Interviewer: What is the target, and where does the binder sit?

Designer: The target is an Activator of Hsp90 ATPase homologue 1/2-like C-terminal domain-containing protein. A 63-residue helical minibinder lies against its C-terminal helices and the neighboring loops and strands. Every structure and outcome here is computed, not measured.

Interviewer: The target sequence is: MTETFNPDLDLKISRIIKAPRRLVWNAWTDKTSLEQWWVPHPGQCRVDKMELHPGGAFETRYSEDGREFGQHVSGCFLAVDHEQRLIFTDALTAGFRPSAQPFLTAVMTFRDHPDGMEYEAYAMHNNLADRDRHAEMGFFDGWNTVAEQLAQLVEKQAAH

The starting binder is: SAESRFREAADEIRGMTETEAVLAILLAIMEEYADHPQAAGFRPFMRKRVRQLRRQVRREGRA

Structure prediction before any mutation:
């Protein structure tokens, strides 16, 4: 069964990262590594929970300047397919409990590519209005910025 | 497209330029999502864009 990108409700970024797929997966699934790239610099990320299985908690905090941390992601994973796909949502929290303020379900795919790997990440929204608001908040700028930070982290690792 | 949607909003907001309409829409989004956790990571981007749009509005108004 294949998820199908719906351009009426979804937003997507895609890029080639010049590193083995394994390194990109590790940068996503290791708490300390995720904290280095998940939010736009100079902002800082803290990963409070990352339970890598369906229904496992995904809880992060964000600080714009490193002084005060507020809630960022509060949700759970829906799929953790080793080195192939991650799905998380803020529509549910740990154990698939309904959340108070659903906004997106995010799908990340990791595919081999002759030049390294292809990283694709898309956000699924409930309706067109939320999709458009997410784009106007800066989805493309923000998600491309952090994808570039991810690429820089893992490409440096691959050069060694 | 997002650009086409902005033009439609400007046409519906009588008396605003397209730049003014985009600015108004962005400010409304920032207020609507002020307390939403997912918007926290985007606030610096939105603030930067607001500053850029305000400068552009001022430049366009000098003519």
């Amino acid at each position: 069964m294949t998820e199908t990108f719906n351009p009426d409700l979804d937003l997507k970024i895609s890029r080639i990262i010049k590193a083995p797929r394994r390194l990109v997966w590790n940068a996503w699934t290791d708490k300390t590594s995720l904290e280095q790239w998940w939010v736009p610099h100079p902002g800082q990320c803290r990963v409070d929970k990352m339970e890598l299985h369906p229904g496992g908690a995904f809880e992060t905090r964000y600080s714009e300047d490193g002084r005060e941390f507020g809630q960022h992601v509060s949700g759970c994973f829906l799929a953790v397919d080793h080195e192939q796909r991650l799905i998380f949502t803020d529509a549910l929290t740990a154990g698939f409990r309904p959340s108070a303020q659903p906004f997106l379900t995010a799908v990340m795919t990791f595919r081999d590519h002759p030049d390294g790997m292809e990283y694709e990440a898309y956000a699924m929204h409930n309706n067109l209005a939320d999709r458009d608001r997410h784009a106007e908040m800066g989805f493309f700028d923000g998600w491309n910025t952090v994808a570039e930070q991810l690429a820089q982290l893992v490409e440096k690792q691959a050069a060694h | 497209s997002a650009e086409s949607r902005f033009r439609e909003a400007a046409d519906e907001i009588r008396g605003m330029t397209e730049t003014e309409a985009v600015l108004a829409i962005l400010l409304a989004i920032m207020e609507e999502y002020a307390d939403h956790p997912q918007a926290a990571g985007f606030r610096p981007f939105m603030r930067k864009r607001v500053r850029q749009l305000r400068r552009q509005v001022r430049r366009e108004g000098r003519a």

What does the binder mutation F42Y do?

Designer: Phe42, in helix 3, nestles among target His134, Met137, Gly138, Phe139 and Trp143. Predicted binding is improved, making this variant the incumbent, the design that subsequent mutations build on. Tyrosine keeps those contacts, reaches target Phe103 and hydrogen-bonds to His134 and Trp143. Its hydroxyl probably satisfies polar groups within a largely hydrophobic pocket.

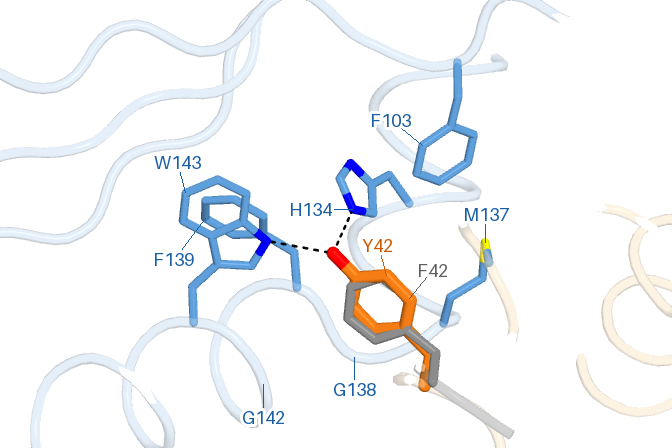
F42Y near target His134 and Trp143, with the old side chain gray, the new one orange and target residues blue. These views use one predicted model apiece and draw its polar contacts as dashes; only those that persist from model to model count as bonds in the text.

Interviewer: What about A9F with Q38G?

Designer: Ala9, in helix 1, has no lasting target contact; Gln38, in helix 3, touches target Val73 and Phe103 and hydrogen-bonds to Asp90. The pair comes out ahead in the prediction and is kept. Phe9 finds no steady partner and Gly38 only grazes target His72 and Phe103, so the contacts leave the gain unexplained.

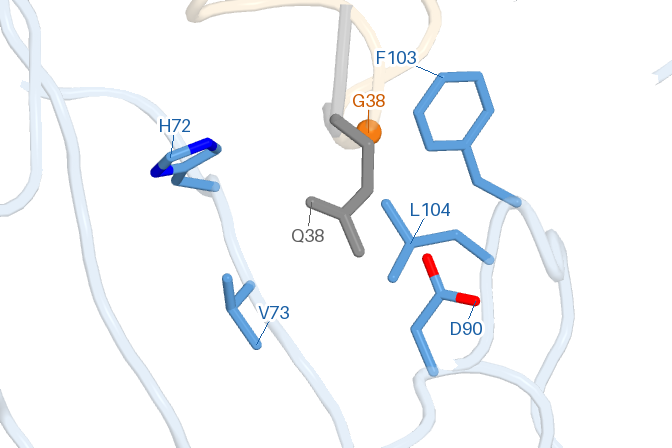
Q38G beside target Val73, Asp90 and Phe103.

Interviewer: And E32Q with G41M?

Designer: Glu32, in helix 2, forms a salt bridge with target Arg133; Gly41, in helix 3, skims target Pro40, Tyr62 and His72. Predicted binding is essentially unchanged, so the incumbent stays. Met41 settles against those three and target Gly142, perhaps offsetting the lost salt bridge.

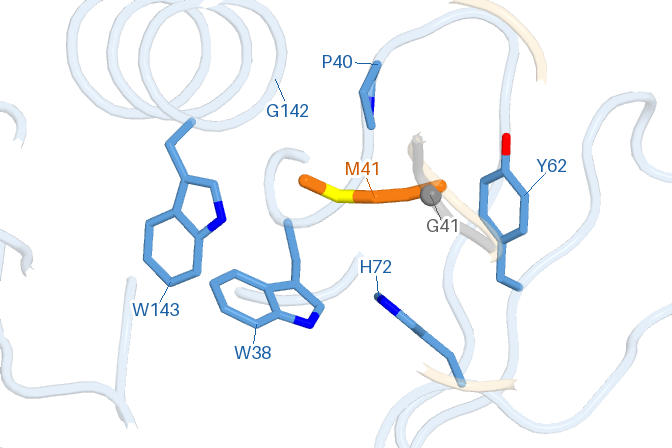
G41M among target Pro40, Tyr62, His72 and Gly142.

Interviewer: How do R5L and A24V fare?

Designer: Neither Arg5, in helix 1, nor Ala24, in helix 2, steadily touches the target. Predicted affinity rises sharply, and both mutations carry forward. Val24 stays off the interface, but Leu5 rests against target Asp132 and Arg133. Binder Ser4 gains a hydrogen bond to that aspartate, and Glu8 a salt bridge to that arginine. Removing a positive charge near target Arg133 may let helix 1 dock, though neither mutation is tested alone.

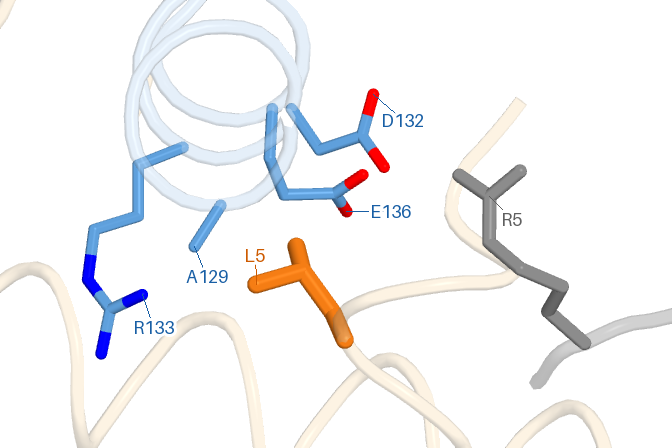
R5L near target Asp132 and Arg133, with the old binder laid onto the new pose.

Interviewer: What happens with P37S?

Designer: Pro37 begins helix 3, against target Gln71. The variant falls far behind in the prediction and is dropped. It has no reliable docked arrangement; proline's rigid ring may be what sets up the start of this helix.

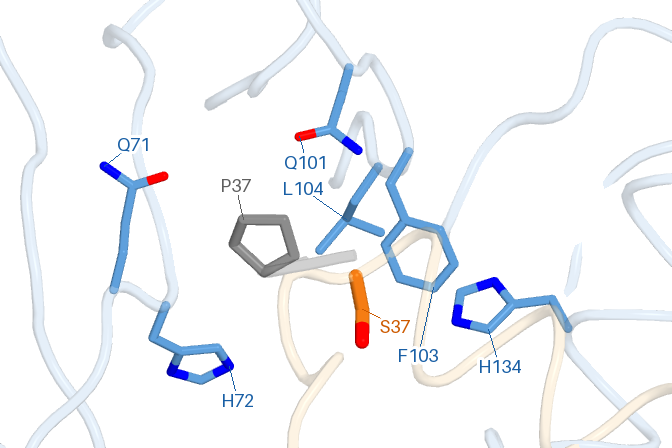
P37S overlaid on the incumbent's pose, near target Gln71 and His72.

Interviewer: And S1R?

Designer: Ser1, at the binder's tip, just brushes target Asp132. Predicted affinity holds level, and serine stays. Arginine finds no consistent partner, perhaps because the terminus is mobile.

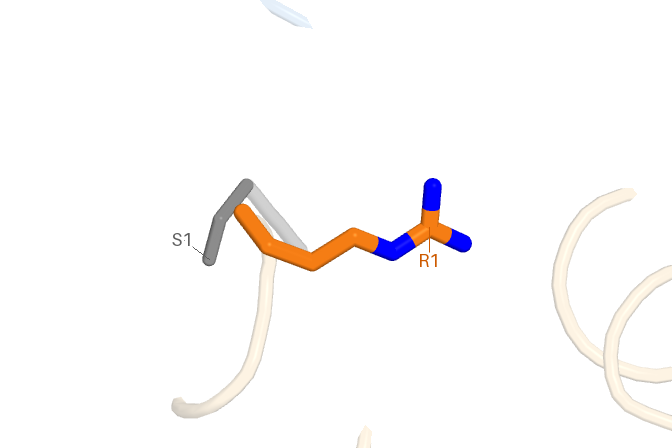
S1R, with no target residue close enough to draw.

Interviewer: What about H36N with P44R?

Designer: His36, in a loop, touches target Gln101 and Phe103 and hydrogen-bonds to the Gln101 backbone. Pro44, in helix 3, meets target Glu64. The pair is computed to be strongly unfavorable and is discarded. Without a dependable pose, I cannot say which mutation is responsible.

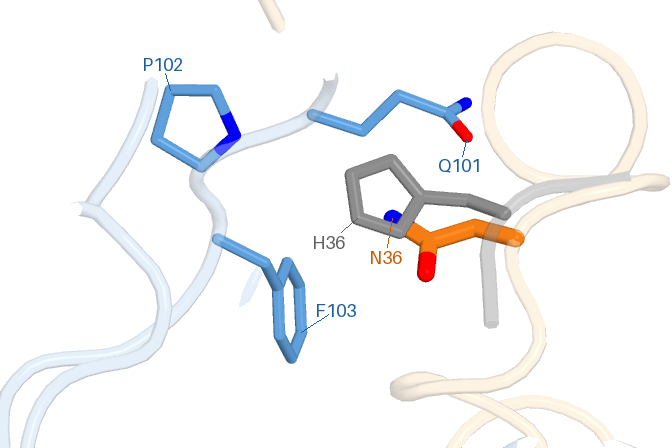
H36N overlaid on the incumbent's pose, beside target Gln101, Pro102 and Phe103.

Interviewer: How about S4M with I29F?

Designer: Ser4 hydrogen-bonds to target Asp132; Ile29, in helix 2, lies against target Arg133, Glu136 and Met137. Predicted binding is reduced, so neither is kept. Met4 trades the hydrogen bond for contact with target Leu128, Ala129 and Asp132, while Phe29 keeps isoleucine's partners. The lost bond or the bulkier ring could be the cost.

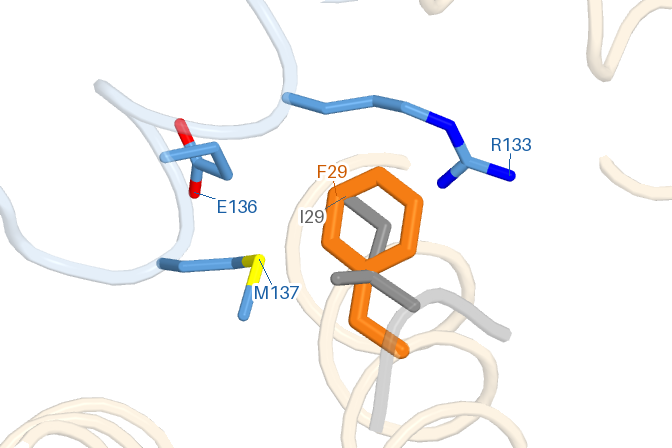
I29F against target Arg133, Glu136 and Met137.

Interviewer: What does H36Q do?

Designer: It replaces the histidine lying against target Gln101 and Phe103. The prediction is about even, and the incumbent stands. Glutamine retains both contacts and hydrogen-bonds to the target backbone at Gln101 and Pro102, suggesting the ring is dispensable.

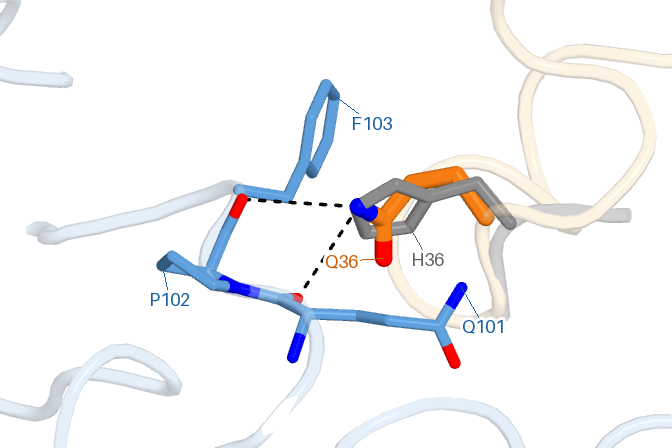
H36Q beside target Gln101, Pro102 and Phe103.

Interviewer: And Y33I with F45Y?

Designer: Tyr33, in helix 2, spans target Phe103, Arg133 and Met137; Phe45, in helix 3, covers target Pro40, Asp141, Gly142 and Thr145. The variant badly underperforms in silico and is set aside. Of those partners, Ile33 keeps only Met137 and Tyr45 only Asp141. Isoleucine probably lacks reach, and the added hydroxyl may not fit; either could matter.

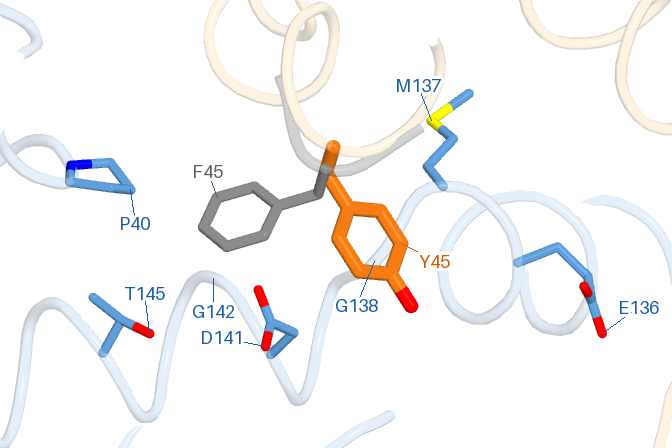
F45Y near target Pro40, Asp141, Gly142 and Thr145.

Interviewer: What about A2R with V24A?

Designer: Ala2, near the binder's tip, grazes target Asp132 and Glu136; Val24 has no steady target partner. Predicted binding is about the same, so neither is adopted. Arg2 forms a salt bridge with target Glu136, while binder Leu5 loses target Arg133. Val24 may matter little, unless the effects cancel.

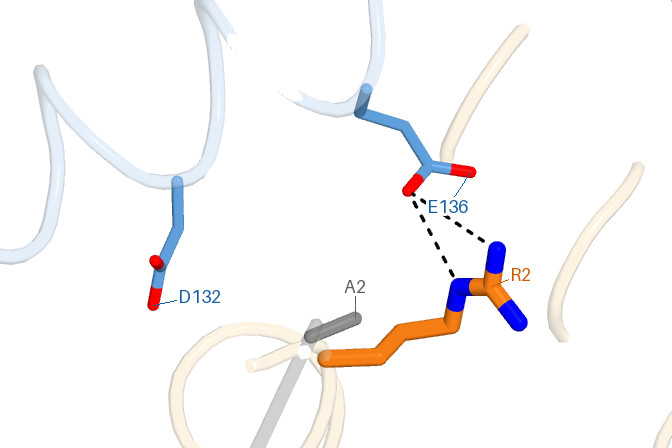
A2R near target Asp132 and Glu136.

Interviewer: And S1N?

Designer: Ser1 has only its glancing contact with target Asp132. The mutation is computed to be neutral and is not retained. Asparagine merely brushes target Arg131 and Asp132, apparently too lightly to count.

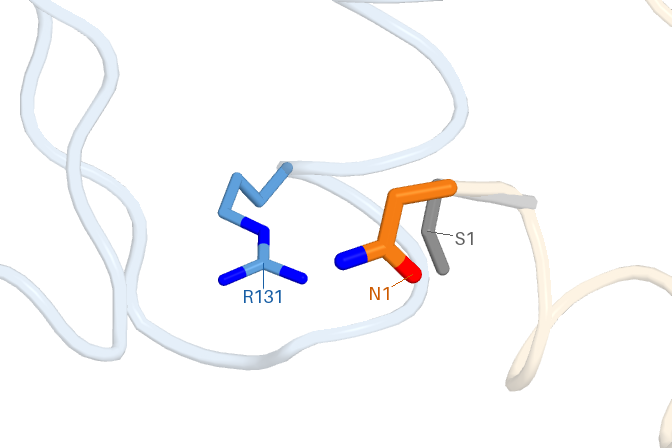
S1N near target Arg131.

Interviewer: How do E8L and A39Y fare?

Designer: Glu8, in helix 1, pairs with target Arg133; Ala39, in helix 3, skims target Phe103 and Met137. Predicted affinity falls steeply, and the incumbent remains. Leu8 cannot form the salt bridge, Tyr39 presses on target Met137, and binder Ile29 loses target Glu136. Lost charge pairing and crowding are both plausible causes.

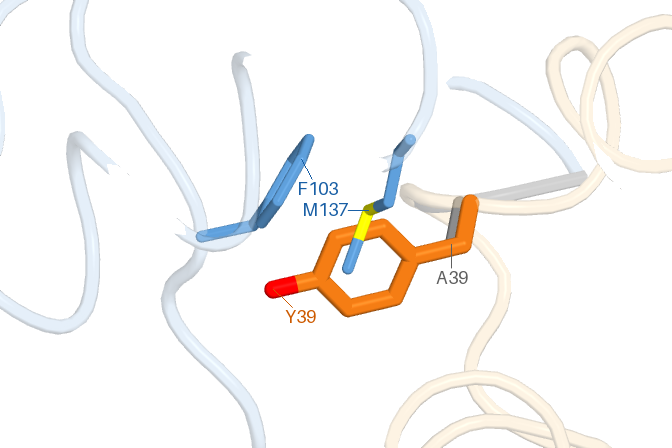
A39Y beside target Phe103 and Met137.

Interviewer: What happens with F9I and Y33S?

Designer: In the incumbent, Phe9 grazes target Arg133, and Tyr33 covers target Phe103, Arg133 and Met137. The pair comes out far behind in the prediction and is dropped. Ile9 has no steady contact, Ser33 scarcely reaches target Met137, and binder Ser4 and Leu5 lose their hold. Both variants lacking Tyr33 suffer, suggesting its ring matters, although each carries another mutation.

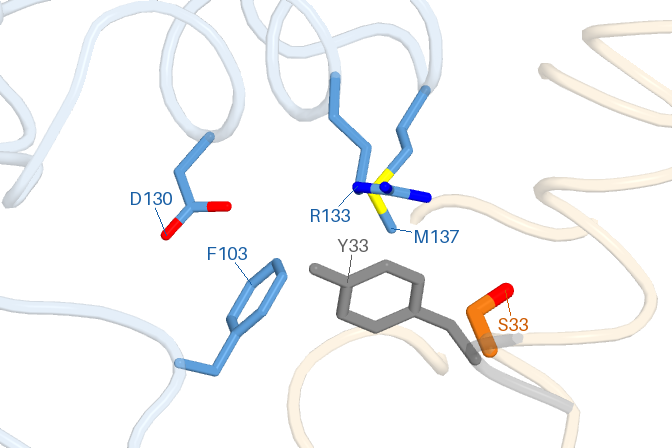
Y33S near target Phe103, Arg133 and Met137.

Interviewer: And H36R with R47K?

Designer: His36 bonds to the target's Gln101 backbone; Arg47, in helix 3, forms a salt bridge with target Glu64. This variant underperforms in silico and is not kept. Lysine preserves the bridge, while Arg36 moves its hydrogen bond to the backbone of target Pro102. Such similar contacts offer no clear explanation.

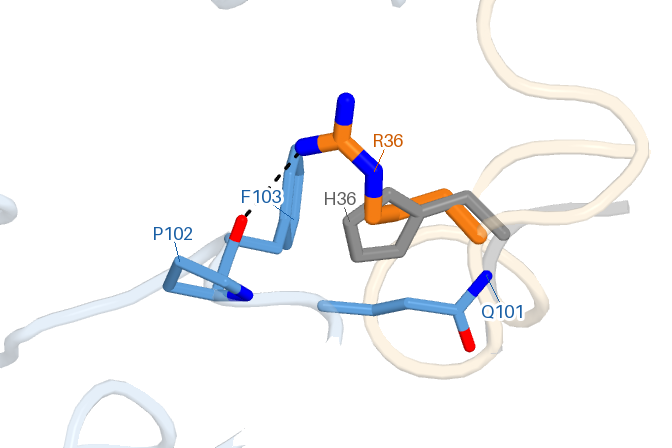
H36R beside target Gln101, Pro102 and Phe103.

Interviewer: What about S4K with P37Q?

Designer: Ser4 bonds to target Asp132, and Pro37 rests on target Gln71. Predicted binding is greatly reduced, so both original residues stay. No trustworthy pose emerges. That echoes P37S and points toward the proline, though S4K may contribute.

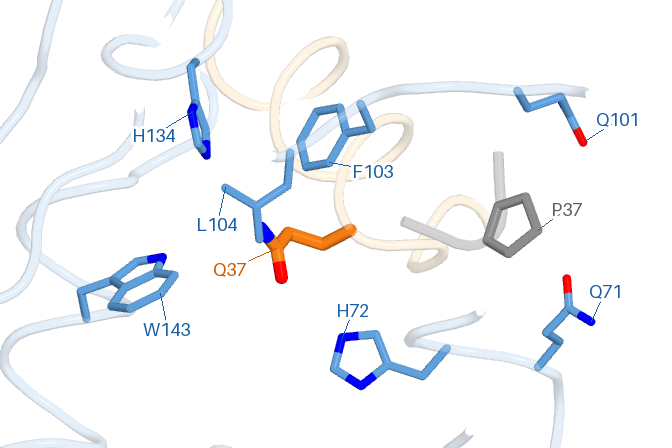
P37Q overlaid on the incumbent's pose, near target Gln71, His72 and Phe103.

Interviewer: How about L5R with G41Y?

Designer: Leu5 lies against target Asp132 and Arg133; Gly41 skims target Pro40, Tyr62 and His72. The combination is computed to be highly unfavorable and is discarded. Arg5 pairs with target Asp132, and Tyr41 fills its surroundings and hydrogen-bonds to target Trp143, yet binder Ser4 and Glu8 lose their polar links. Arginine may unseat helix 1, though tyrosine's bulk could also hurt.

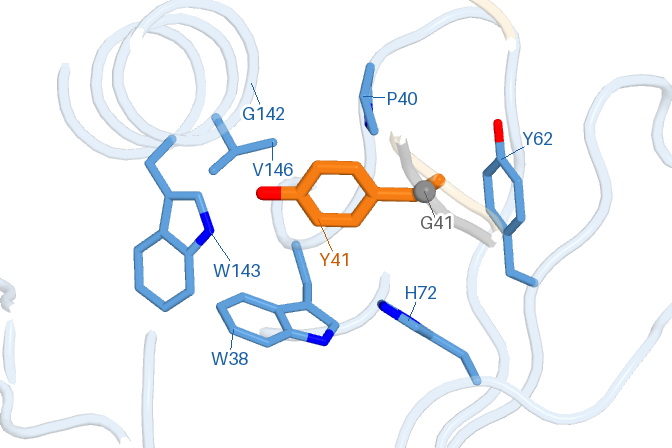
G41Y among target Pro40, Tyr62, His72 and Trp143.

Interviewer: And P37Y with M46F?

Designer: Pro37 touches target Gln71, and Met46, further along helix 3, touches target Met137. Predicted affinity falls heavily, and neither is adopted. The binder cannot be placed reliably, as with every Pro37 replacement, so the effect of Phe46 is unknown.

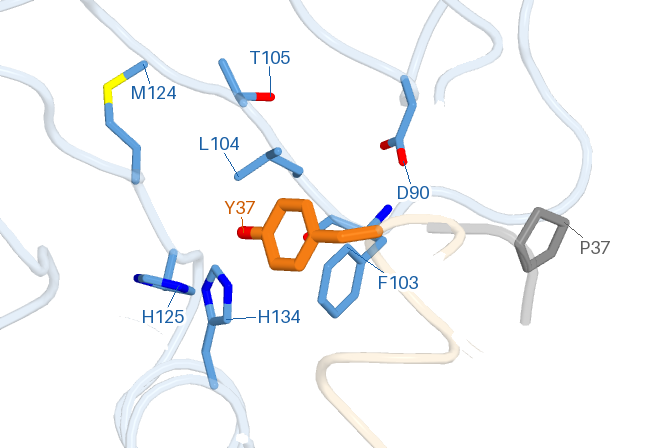
P37Y overlaid on the incumbent's pose, near target Asp90, Phe103 and His134.

Interviewer: Which design is best overall?

Designer: The one carrying R5L, A9F, A24V, Q38G and F42Y. It comes out far ahead of the start in the prediction, with a confidently modelled interface. Its sequence is: SAESLFREFADEIRGMTETEAVLVILLAIMEEYADHPGAAGYRPFMRKRVRQLRRQVRREGRA

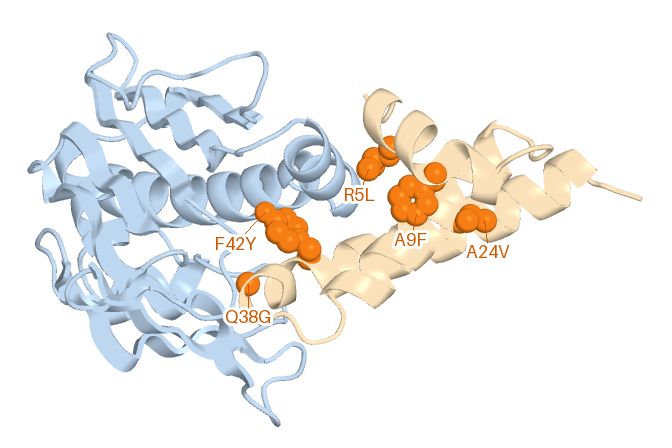
The final complex, with the target pale blue, the binder pale orange and side chains that differ from the start as orange spheres.

Interviewer: What does this target want from a binder?

Designer: The predictions most clearly favor tyrosine at binder position 42, hydrogen-bonding to target His134 and Trp143, and proline at 37. Position 36 accepts histidine or glutamine to bond with the target's loop backbone, while position 1 seems indifferent.

The remaining evidence comes from paired mutations and is less certain. It favors Ser4, hydrophobic Leu5 and acidic Glu8 facing target Asp132 and Arg133, an aromatic Tyr33 across target Phe103 and Met137, and a nonpolar Phe45 ring over target Pro40 and Gly142. The predictions argue against replacing Pro37, shrinking Tyr33 or putting arginine at 5, and against adding contacts at the expense of helix 1's polar links.